A helical minibinder for a Halomonas antitoxin domain, variant by variant

The target is the antitoxin Xre/MbcA/ParS-like toxin-binding domain-containing protein from Halomonas, possibly one domain of a longer chain. The binder, a 66-residue minibinder, covers a helical face of it. Valines, leucines and an isoleucine form a greasy strip there, with lysines near one end and acidic side chains along the other. Every structure and every outcome below is a model's computed view of the interface; none was measured at the bench.

Target sequence: MSRQRYTEEFKVEAIKQVTERGHPVAEVVDAEAVLDYVVNVFEDADIAREWLHCEVPALSGSRPMDLLGTSRGRQSIREALGKIECGEFS

Starting design: MSEKELEEEARKKRNIFLSMLEKVHPEYAEETRKIFDKMSAEEQLAIARLGIKILKLFGDDELKNQ

Co-folded model of the target and the binder:
């Protein structure tokens, strides 16, 4: 079984979402800002990575990484992070 | 906000991103280079910065040391 192949296909697919969809610059900048906010809230890039991969109950079971591509998805991520930052789900 | 500074930064970030992507998927790195060649410097910079962060966060440990 090629576990590395599946991981690489996932990474390539995430990059393709960014490069091939013709996103306005503002949407791309906003996605970067959201990723920065995730890392800032958790204060640990490895924890941020795990959170981004996990099905998160506050996001109705969605993975945060799957929500980065739309303005609505990024807002949902920000709201979830805001609650974590305020300690509501600590 | 110098256009020359934007072009230089875009080229620098683009080169970093493509180098990281080549380690993961060389064929798509070449395809991505062609896509970047059609973009403005502003688009290249924004996408490259985001791509670098995606690869660092979702990549194997070797990519995180970039």
């Amino acid at each position: 079984m090629s576990r590395q192949r599946y991981t690489e296909e996932f990474k390539v697919e995430a990059i393709k979402q960014v490069t091939e969809r013709g996103h306005p610059v503002a949407e791309v900048v906003d996605a970067e800002a959201v990723l920065d906010y995730v890392v800032n809230v958790f204060e640990d890039a490895d924890i941020a990575r795990e959170w981004l991969h996990c099905e998160v109950p506050a996001l109705s079971g969605s993975r945060p990484m799957d929500l980065l591509g739309t303005s609505r998805g990024r807002q949902s991520i920000r709201e979830a992070l805001g609650k974590i930052e305020c300690g509501e789900f600590s | 906000m110098s256009e020359k500074e934007l072009e230089e930064e875009a080229r620098k970030k683009r080169n970093i991103f493509l180098s990281m992507l080549e380690k993961v998927h060389p064929e798509y790195a070449e395809e991505t280079r062609k896509i970047f060649d059609k973009m403005s410097a502003e688009e290249q910079l924004a996408i490259a910065r985001l791509g670098i962060k995606i690869l660092k966060l979702f990549g194997d440990d070797e990519l995180k040391n970039q």

In the starting model, the binder's third helix did most of the work. Its Leu50 lay against the target's Val18, Val28, Ala31 and Glu32, its Leu57 against Leu35, and its Phe58 in a pocket formed by Phe10, Leu52, His53 and Met65. Binder Arg49 and Lys53 made salt bridges to target Glu32, and Lys53 also paired with Asp36. The first and second helices covered the region around target Val12, Ile15 and Lys16.

1. The first variant combined E42Q and F58L on the third helix with D60N in the loop after it. Carrying these swaps, the binder was predicted to bind about as well as the starting design, which remained the best design so far. Gln42 kept Glu42's contact with target Val25. Leu58 still met Leu52, His53 and Met65 but lost Phe10, while its backbone gained a hydrogen bond to His53. Asn60 gave up Asp60's salt bridge with Lys11. Leucine is also nonpolar, which may be why it served in phenylalanine's place.

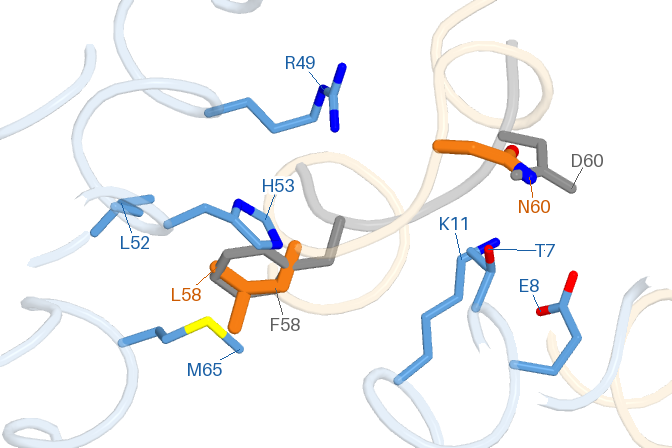
The F58L and D60N swaps near target Lys11, Leu52, His53 and Met65, with old side chains in gray, new ones in orange and target residues in blue. The close-ups each come from a single predicted structure, whose polar contacts are dashed; the text follows the consensus of the predictions, so the two can differ.

2. The next variant made one swap, Y28E, on the second helix. When the binder underwent it, the complex was predicted to form about as readily, and the starting design stayed in place. Tyr28 had rested on target Val12 and Lys16 and hydrogen-bonded to Thr19 and Glu20. Glu28 kept only Lys16, now through a salt bridge as well as direct contact. The new charge pair probably made up for the lost contacts.

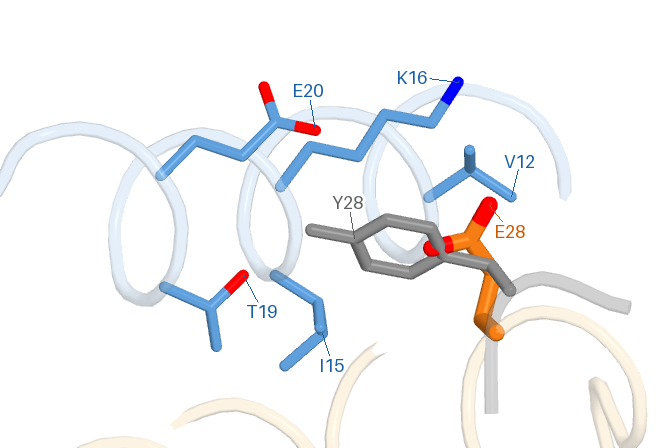
The Y28E swap beside target Val12, Lys16, Thr19 and Glu20.

3. This variant joined M39H, in the loop before the third helix, to F58T and D60L. With them, the binder was expected to bind less tightly, so nothing was carried forward. His39 lost Met39's faint touch on target Thr19. Thr58 reached Lys11, His53 and Met65 but no longer Phe10 or Leu52. Leu60 only grazed Lys11, where Asp60 had made a salt bridge, and binder Lys64 lost its salt bridge with Asp46. Threonine, smaller and more polar than phenylalanine, probably filled the greasy pocket poorly, though the swaps were not separated.

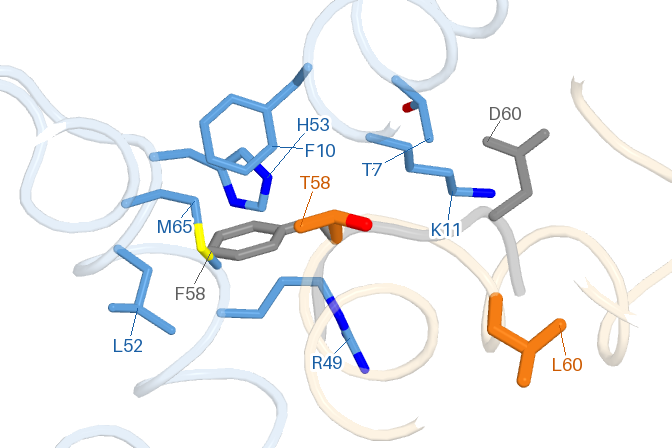
The F58T and D60L swaps near target Phe10, Lys11, Leu52, His53 and Met65.

4. Here Y28F on the second helix came with A46V and L50Q on the third. Swapped into the best design so far, the three were predicted to impair binding severely, and the starting design stood. The model no longer settled on a placement for the binder, so the new contacts cannot be read. Before the change, Ala46 met target Val28 and Leu50 lay across Val18, Val28, Ala31 and Glu32. Polar Gln50 in that mostly nonpolar patch is a plausible cause, but not an isolated one.

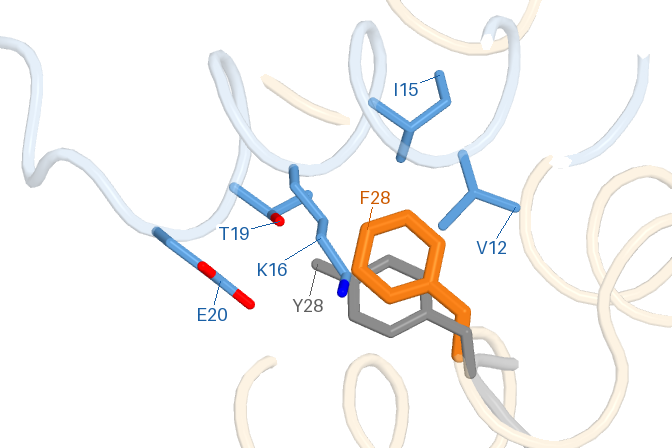
The Y28F swap, laid onto the earlier design's pose, near target Val12, Lys16, Thr19 and Glu20.

5. This variant brought together E31M on the second helix with G51Q and L57F on the third. Carrying them, the binder was predicted to bind worse than the best design so far, still the starting one. Met31 removed a like-charge clash with target Glu20, and Gln51 lay against Ile15. Phe57 kept Leu35 and added Val39, Arg49 and Leu52, plus a backbone hydrogen bond to Arg49. Elsewhere, however, Leu50 lost Val18, and Ile54 and Leu55 both lost Ile15. The larger side chains at 51 and 57 may have shifted the helix away from those contacts.

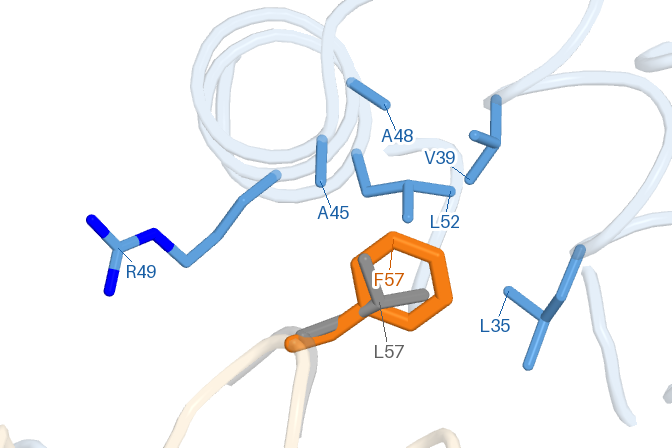
The L57F swap near target Leu35, Val39, Arg49 and Leu52.

6. The next variant put H25D, in the loop between the first two helices, together with Y28E and E31K. When the binder underwent all three, its complex was predicted to form more readily, and all three were carried forward. Asp25 only grazed Val12, where His25 had made fuller contact. Glu28 lay against Lys16, and Lys31 touched nothing on the target. Binder Leu21 gained Ile15, while Val24 and Ile54 gained Lys11. Y28E alone had made no clear difference, so the gain depended on its partners or the combination. Removing Glu31's repulsion from target Glu20 may have helped, although E31M had removed it too without rescuing its variant.

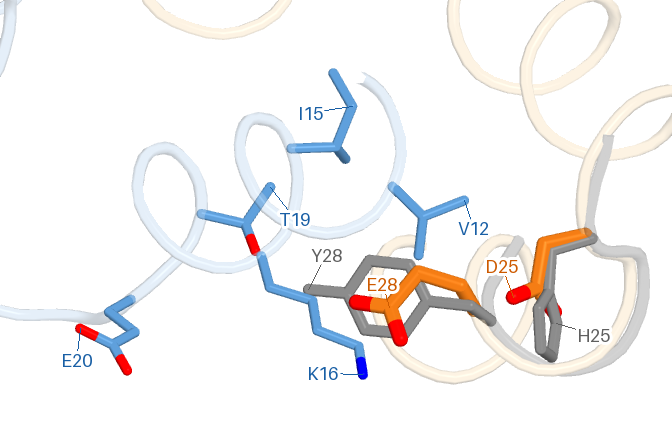
The H25D and Y28E swaps near target Val12, Ile15, Lys16, Thr19 and Glu20.

7. This variant made only D60P, in the loop after the third helix. With it, the binder was expected to bind more tightly, and Pro60 was carried forward. By this stage Asp60 had only a marginal contact with target Lys11. Pro60 lay against Tyr6 instead, and binder Leu55 gained Phe10, while Val24 and Ile54 let go of Lys11. Nonpolar proline probably suits an aromatic neighbor better than a charged aspartate does.

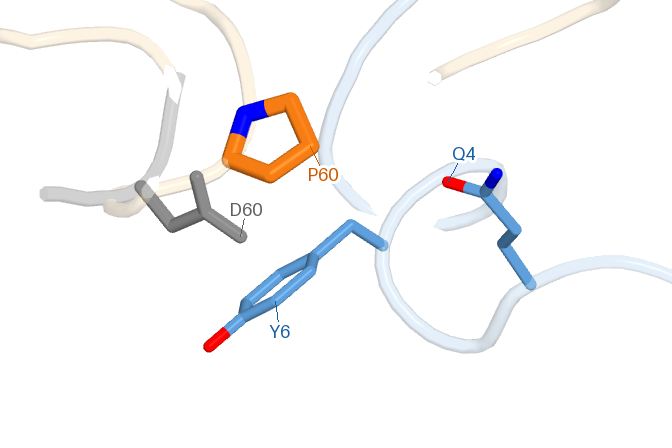
The D60P swap near target Gln4 and Tyr6, with the old binder laid onto the new pose.

8. Three swaps near the end of the binder came next: F58M, G59W and D61W. Swapped into the best design so far, they were predicted to impair binding, and the design with Pro60 was kept. Phe58 had been touching Phe10, Leu52, His53, Met65 and Leu68; Met58 held only His53 and added Lys11. Trp59 lay against Lys11, Trp61 found no partner, and Leu55 lost Phe10. Methionine lacks phenylalanine's aromatic ring, which may explain the thinner pocket contacts, but the two tryptophans cloud the reading.

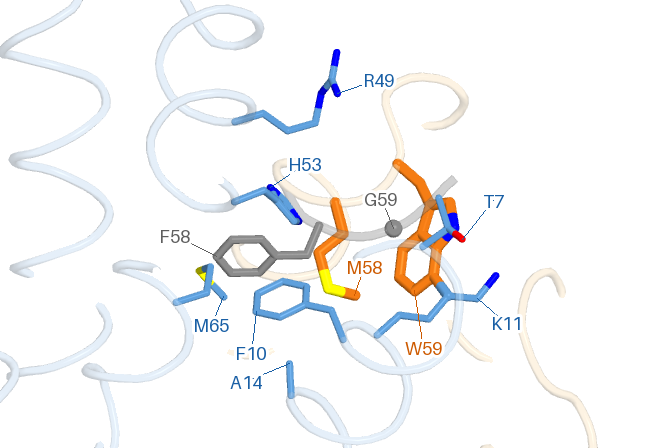
The F58M and G59W swaps near target Phe10, Lys11, His53 and Met65.

9. This variant joined E43Q and R49H on the third helix to D61E on the fourth. Carrying them, the binder was predicted to bind far worse, and none was kept. Gln43 still met target Val25, and Glu61 only brushed Tyr6. His49 stayed against Glu32 with a hydrogen bond but lost Arg49's salt bridge. That weaker charge pairing is the likeliest cause, though the other two swaps were present as well.

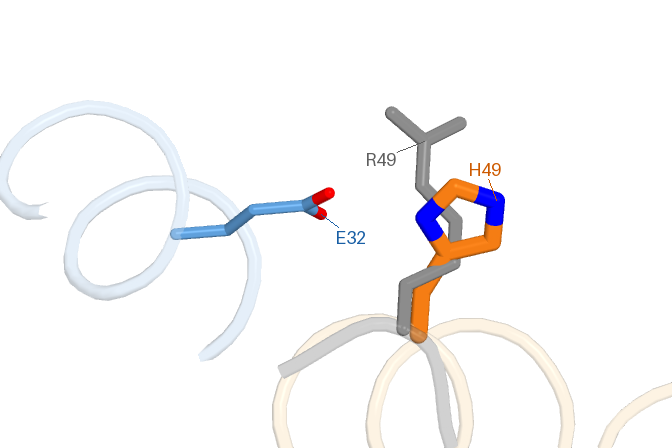
The R49H swap beside target Glu32.

10. Here A46E, K53R and F58M were combined, all on the third helix. When the binder underwent them, its complex was predicted to form far less readily, so the Pro60 design remained the best so far. No dependable placement emerged, leaving no new contacts to compare. Ala46 had met Val28, Lys53 had paired with Glu32 and Asp36, and Phe58 had filled its pocket. Charged Glu46 facing a valine is one plausible fault; K53R at least preserved the positive charge.

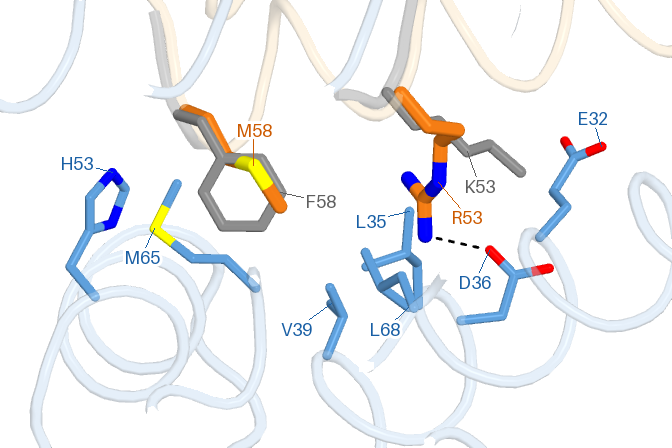
The F58M and K53R swaps near target Glu32, Asp36, His53, Met65 and Leu68.

11. The next variant carried E28D on the second helix, with E42D and R49E on the third. With them, the binder was expected to bind far less tightly, and the best design so far was unchanged. Asp28 and Asp42, each shorter than glutamate, had only faint contact with their neighbors, Lys11 and Val12 for one and Val25 for the other. Glu49 faced target Glu32, turning a salt bridge into a like-charge pair. That repulsion probably did much of the damage, though its share was not isolated.

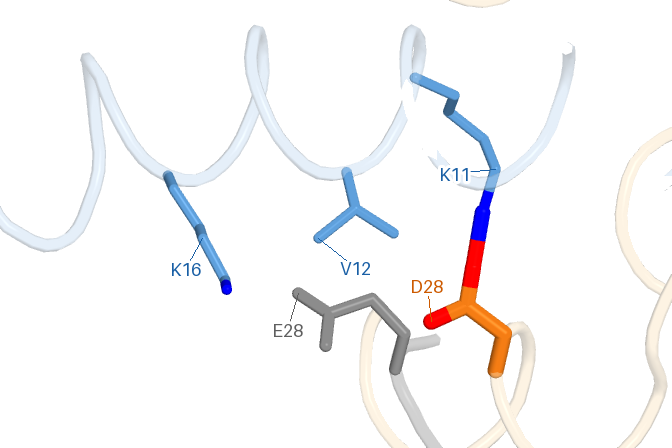
The E28D swap near target Lys11, Val12 and Lys16.

12. This variant paired E3R and K23I on the first helix with G51A on the third. Swapped into the best design so far, they were predicted to improve binding, and all three were carried forward. Neither Arg3 nor Ile23 touched the target, as was true of the residues they replaced. Ala51 stayed at the edge of Ile15, much as Gly51 had. Binder Phe17 gained Thr19 and Glu42 lost Val25. These small shifts do not explain the gain, and it cannot be assigned to any one swap.

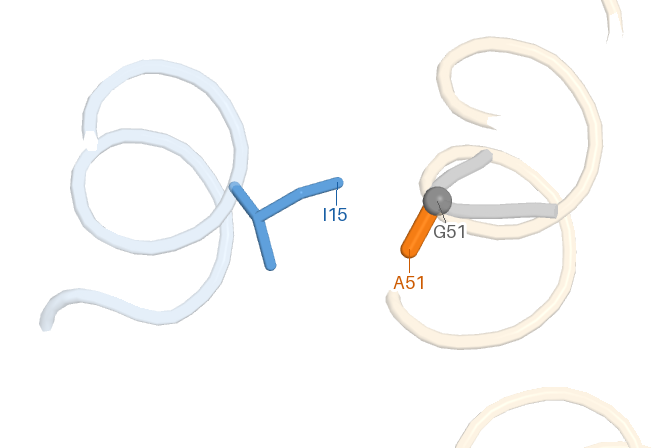
The G51A swap beside target Ile15.

13. A single swap followed, L57Q on the third helix. Carrying it, the binder was predicted to bind far worse, and Leu57 was kept. Leu57 had lain against target Leu35; Gln57 had only slight contact with Ala45 and Arg49. Around it, Phe58 moved onto Leu35 and lost His53, and Leu21 lost Ile15. Because nothing else changed, the drop belongs to this swap, probably because a polar side chain suits that nonpolar spot poorly.

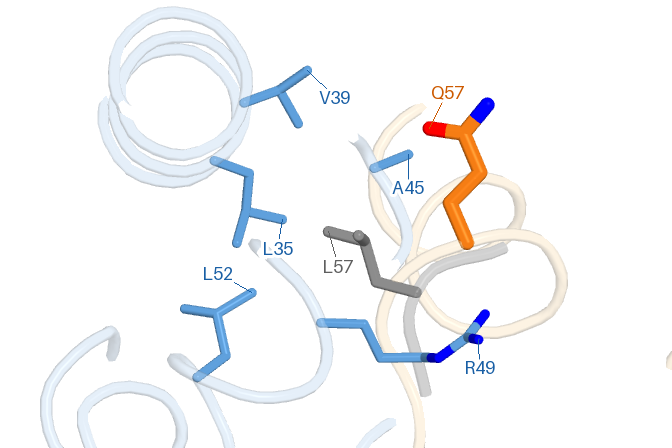
The L57Q swap near target Leu35, Ala45 and Arg49.

14. This variant combined E30K and F36M on the second helix with A51H on the third. When the binder underwent them, its complex was predicted to form less readily, and none was adopted. Lys30 had no target partner, like Glu30 before it, and Met36 lost a faint touch on Thr19. His51 lay against Ile15, but Ile54 lost that same residue and Phe17 lost Thr19. Histidine's greater size may have displaced its neighbors.

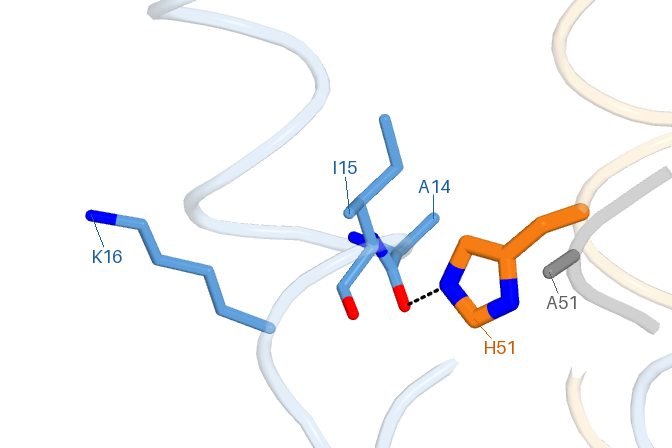
The A51H swap near target Ala14, Ile15 and Lys16.

15. Here E28L on the second helix, M39Q in the following loop and L57W on the third helix came together. With them, the binder was expected to bind far less tightly, and the best design so far held. Leu28 met Ile15 and Lys16 but lost Val12, while Gln39 brushed Thr19 as Met39 had. Trp57 kept Leu35, added Val39 and Leu52, and gained a backbone hydrogen bond to Arg49. Tryptophan may simply be too large there, since its extra contacts brought no predicted benefit.

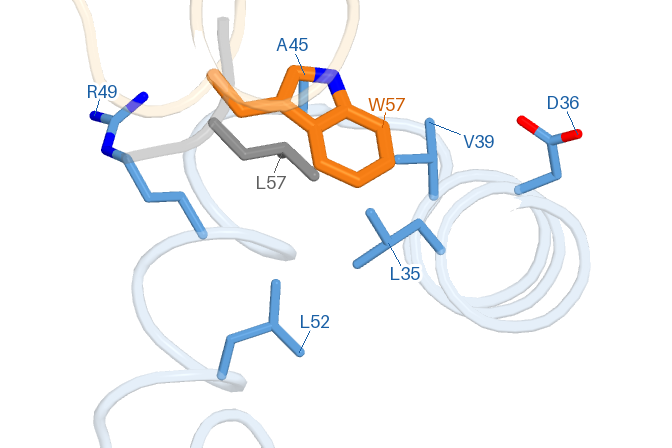
The L57W swap near target Leu35, Val39, Arg49 and Leu52.

16. The next variant put A51D and L57Q on the third helix with K64H on the fourth. Swapped into the best design so far, they were predicted to impair binding severely, and nothing was carried forward. The modelled binder had no reliable position, so its contacts cannot be interpreted. Lys64 had made a salt bridge with target Asp46. L57Q had been heavily damaging alone, so it probably contributed here; the effects of the other two remain unknown.

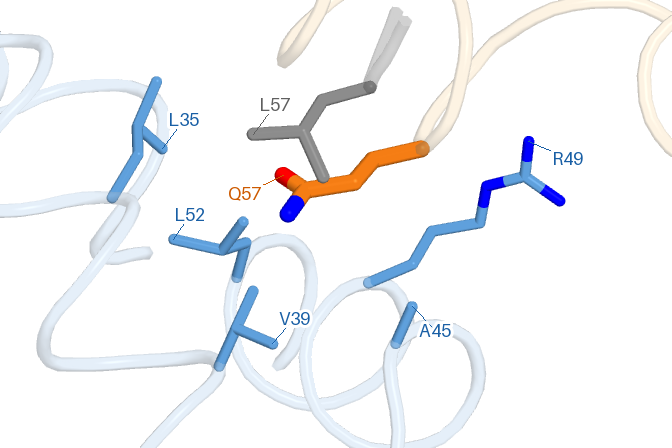
The L57Q swap near target Leu35, Val39, Ala45, Arg49 and Leu52.

17. This variant joined F36Y on the second helix to E43Y and F58I on the third. Carrying them, the binder was predicted to bind far worse, and the best design so far stayed as it was. Tyr43 held Val25, met His23 and hydrogen-bonded to His23's backbone. Ile58 kept His53, lost Leu52, and gained Phe10, Met65 and a backbone hydrogen bond to His53. Leu57 also added Val39 and Leu52. With so many contacts gained, the modelled interface does not explain the drop.

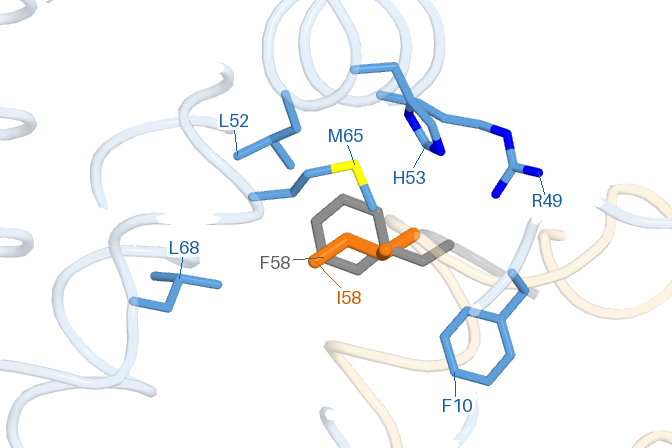
The F58I swap near target Phe10, Leu52, His53 and Met65.

18. This variant combined F17K on the first helix, I35A on the second and F58L on the third. When the binder underwent them, its complex was predicted to form far less readily, and none was kept. The binder's placement was again too uncertain to read. Phe17 had lain against target Ile15 and Thr19, so a charged lysine there is a plausible cause. F58L had been tolerated in an earlier combination, which makes it a less obvious suspect.

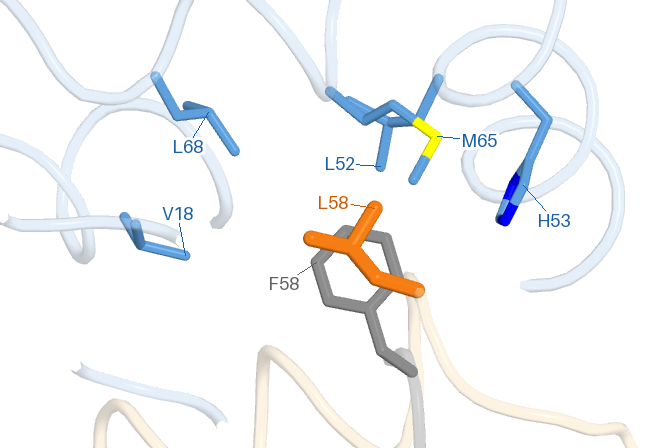
The F58L swap near target Leu52, His53, Met65 and Leu68.

The best design overall was the twelfth variant, which carried E3R, K23I, H25D, Y28E, E31K, G51A and D60P. It was predicted to bind far better than the starting design, with a confidently modelled interface.

Final design: MSRKELEEEARKKRNIFLSMLEIVDPEEAEKTRKIFDKMSAEEQLAIARLAIKILKLFGPDELKNQ

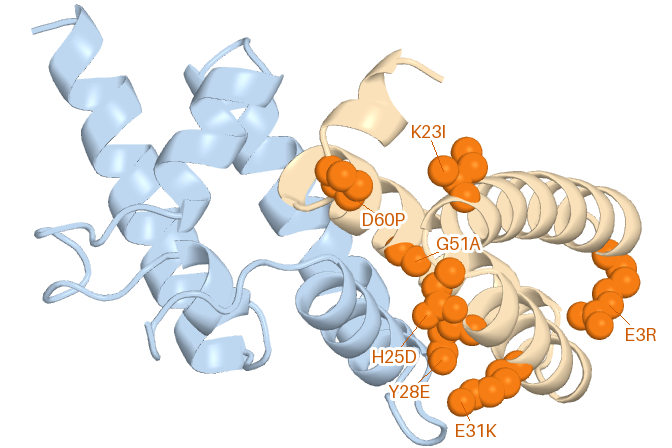
The whole final complex, with the target in pale blue, the binder in pale orange and the side chains that differ from the start as orange spheres.

What this target wants, as far as the predictions show, is a greasy third helix held in place by positive charge. Position 57 gives the clearest lesson: they favor leucine against Leu35. Glutamine failed there alone, and phenylalanine and tryptophan appeared only in losing combinations. Position 58 favors a large nonpolar side chain, with phenylalanine the safest choice; leucine gave mixed results, and threonine, methionine and isoleucine came only in variants that lost ground.

Position 49 favors arginine facing Glu32, and an acid there is best avoided. Lys53 serves the same acidic edge, but arginine in its place was never tested alone. Leu50, Ala46 and Phe17 are best kept nonpolar, with position 46 small, although the evidence comes from combined swaps.

At the lysine-rich end, tyrosine and glutamate at position 28 were equivalent when tested directly, and glutamate belonged to a successful trio with Asp25 and Lys31. Proline at position 60 earned its place alone. Alanine at 51 came with a gain, whereas glutamine, histidine and aspartate there accompanied losses.

The predictions also warn against counting contacts as progress: larger side chains at 51 and 57 touched more of the target without improving the expected binding.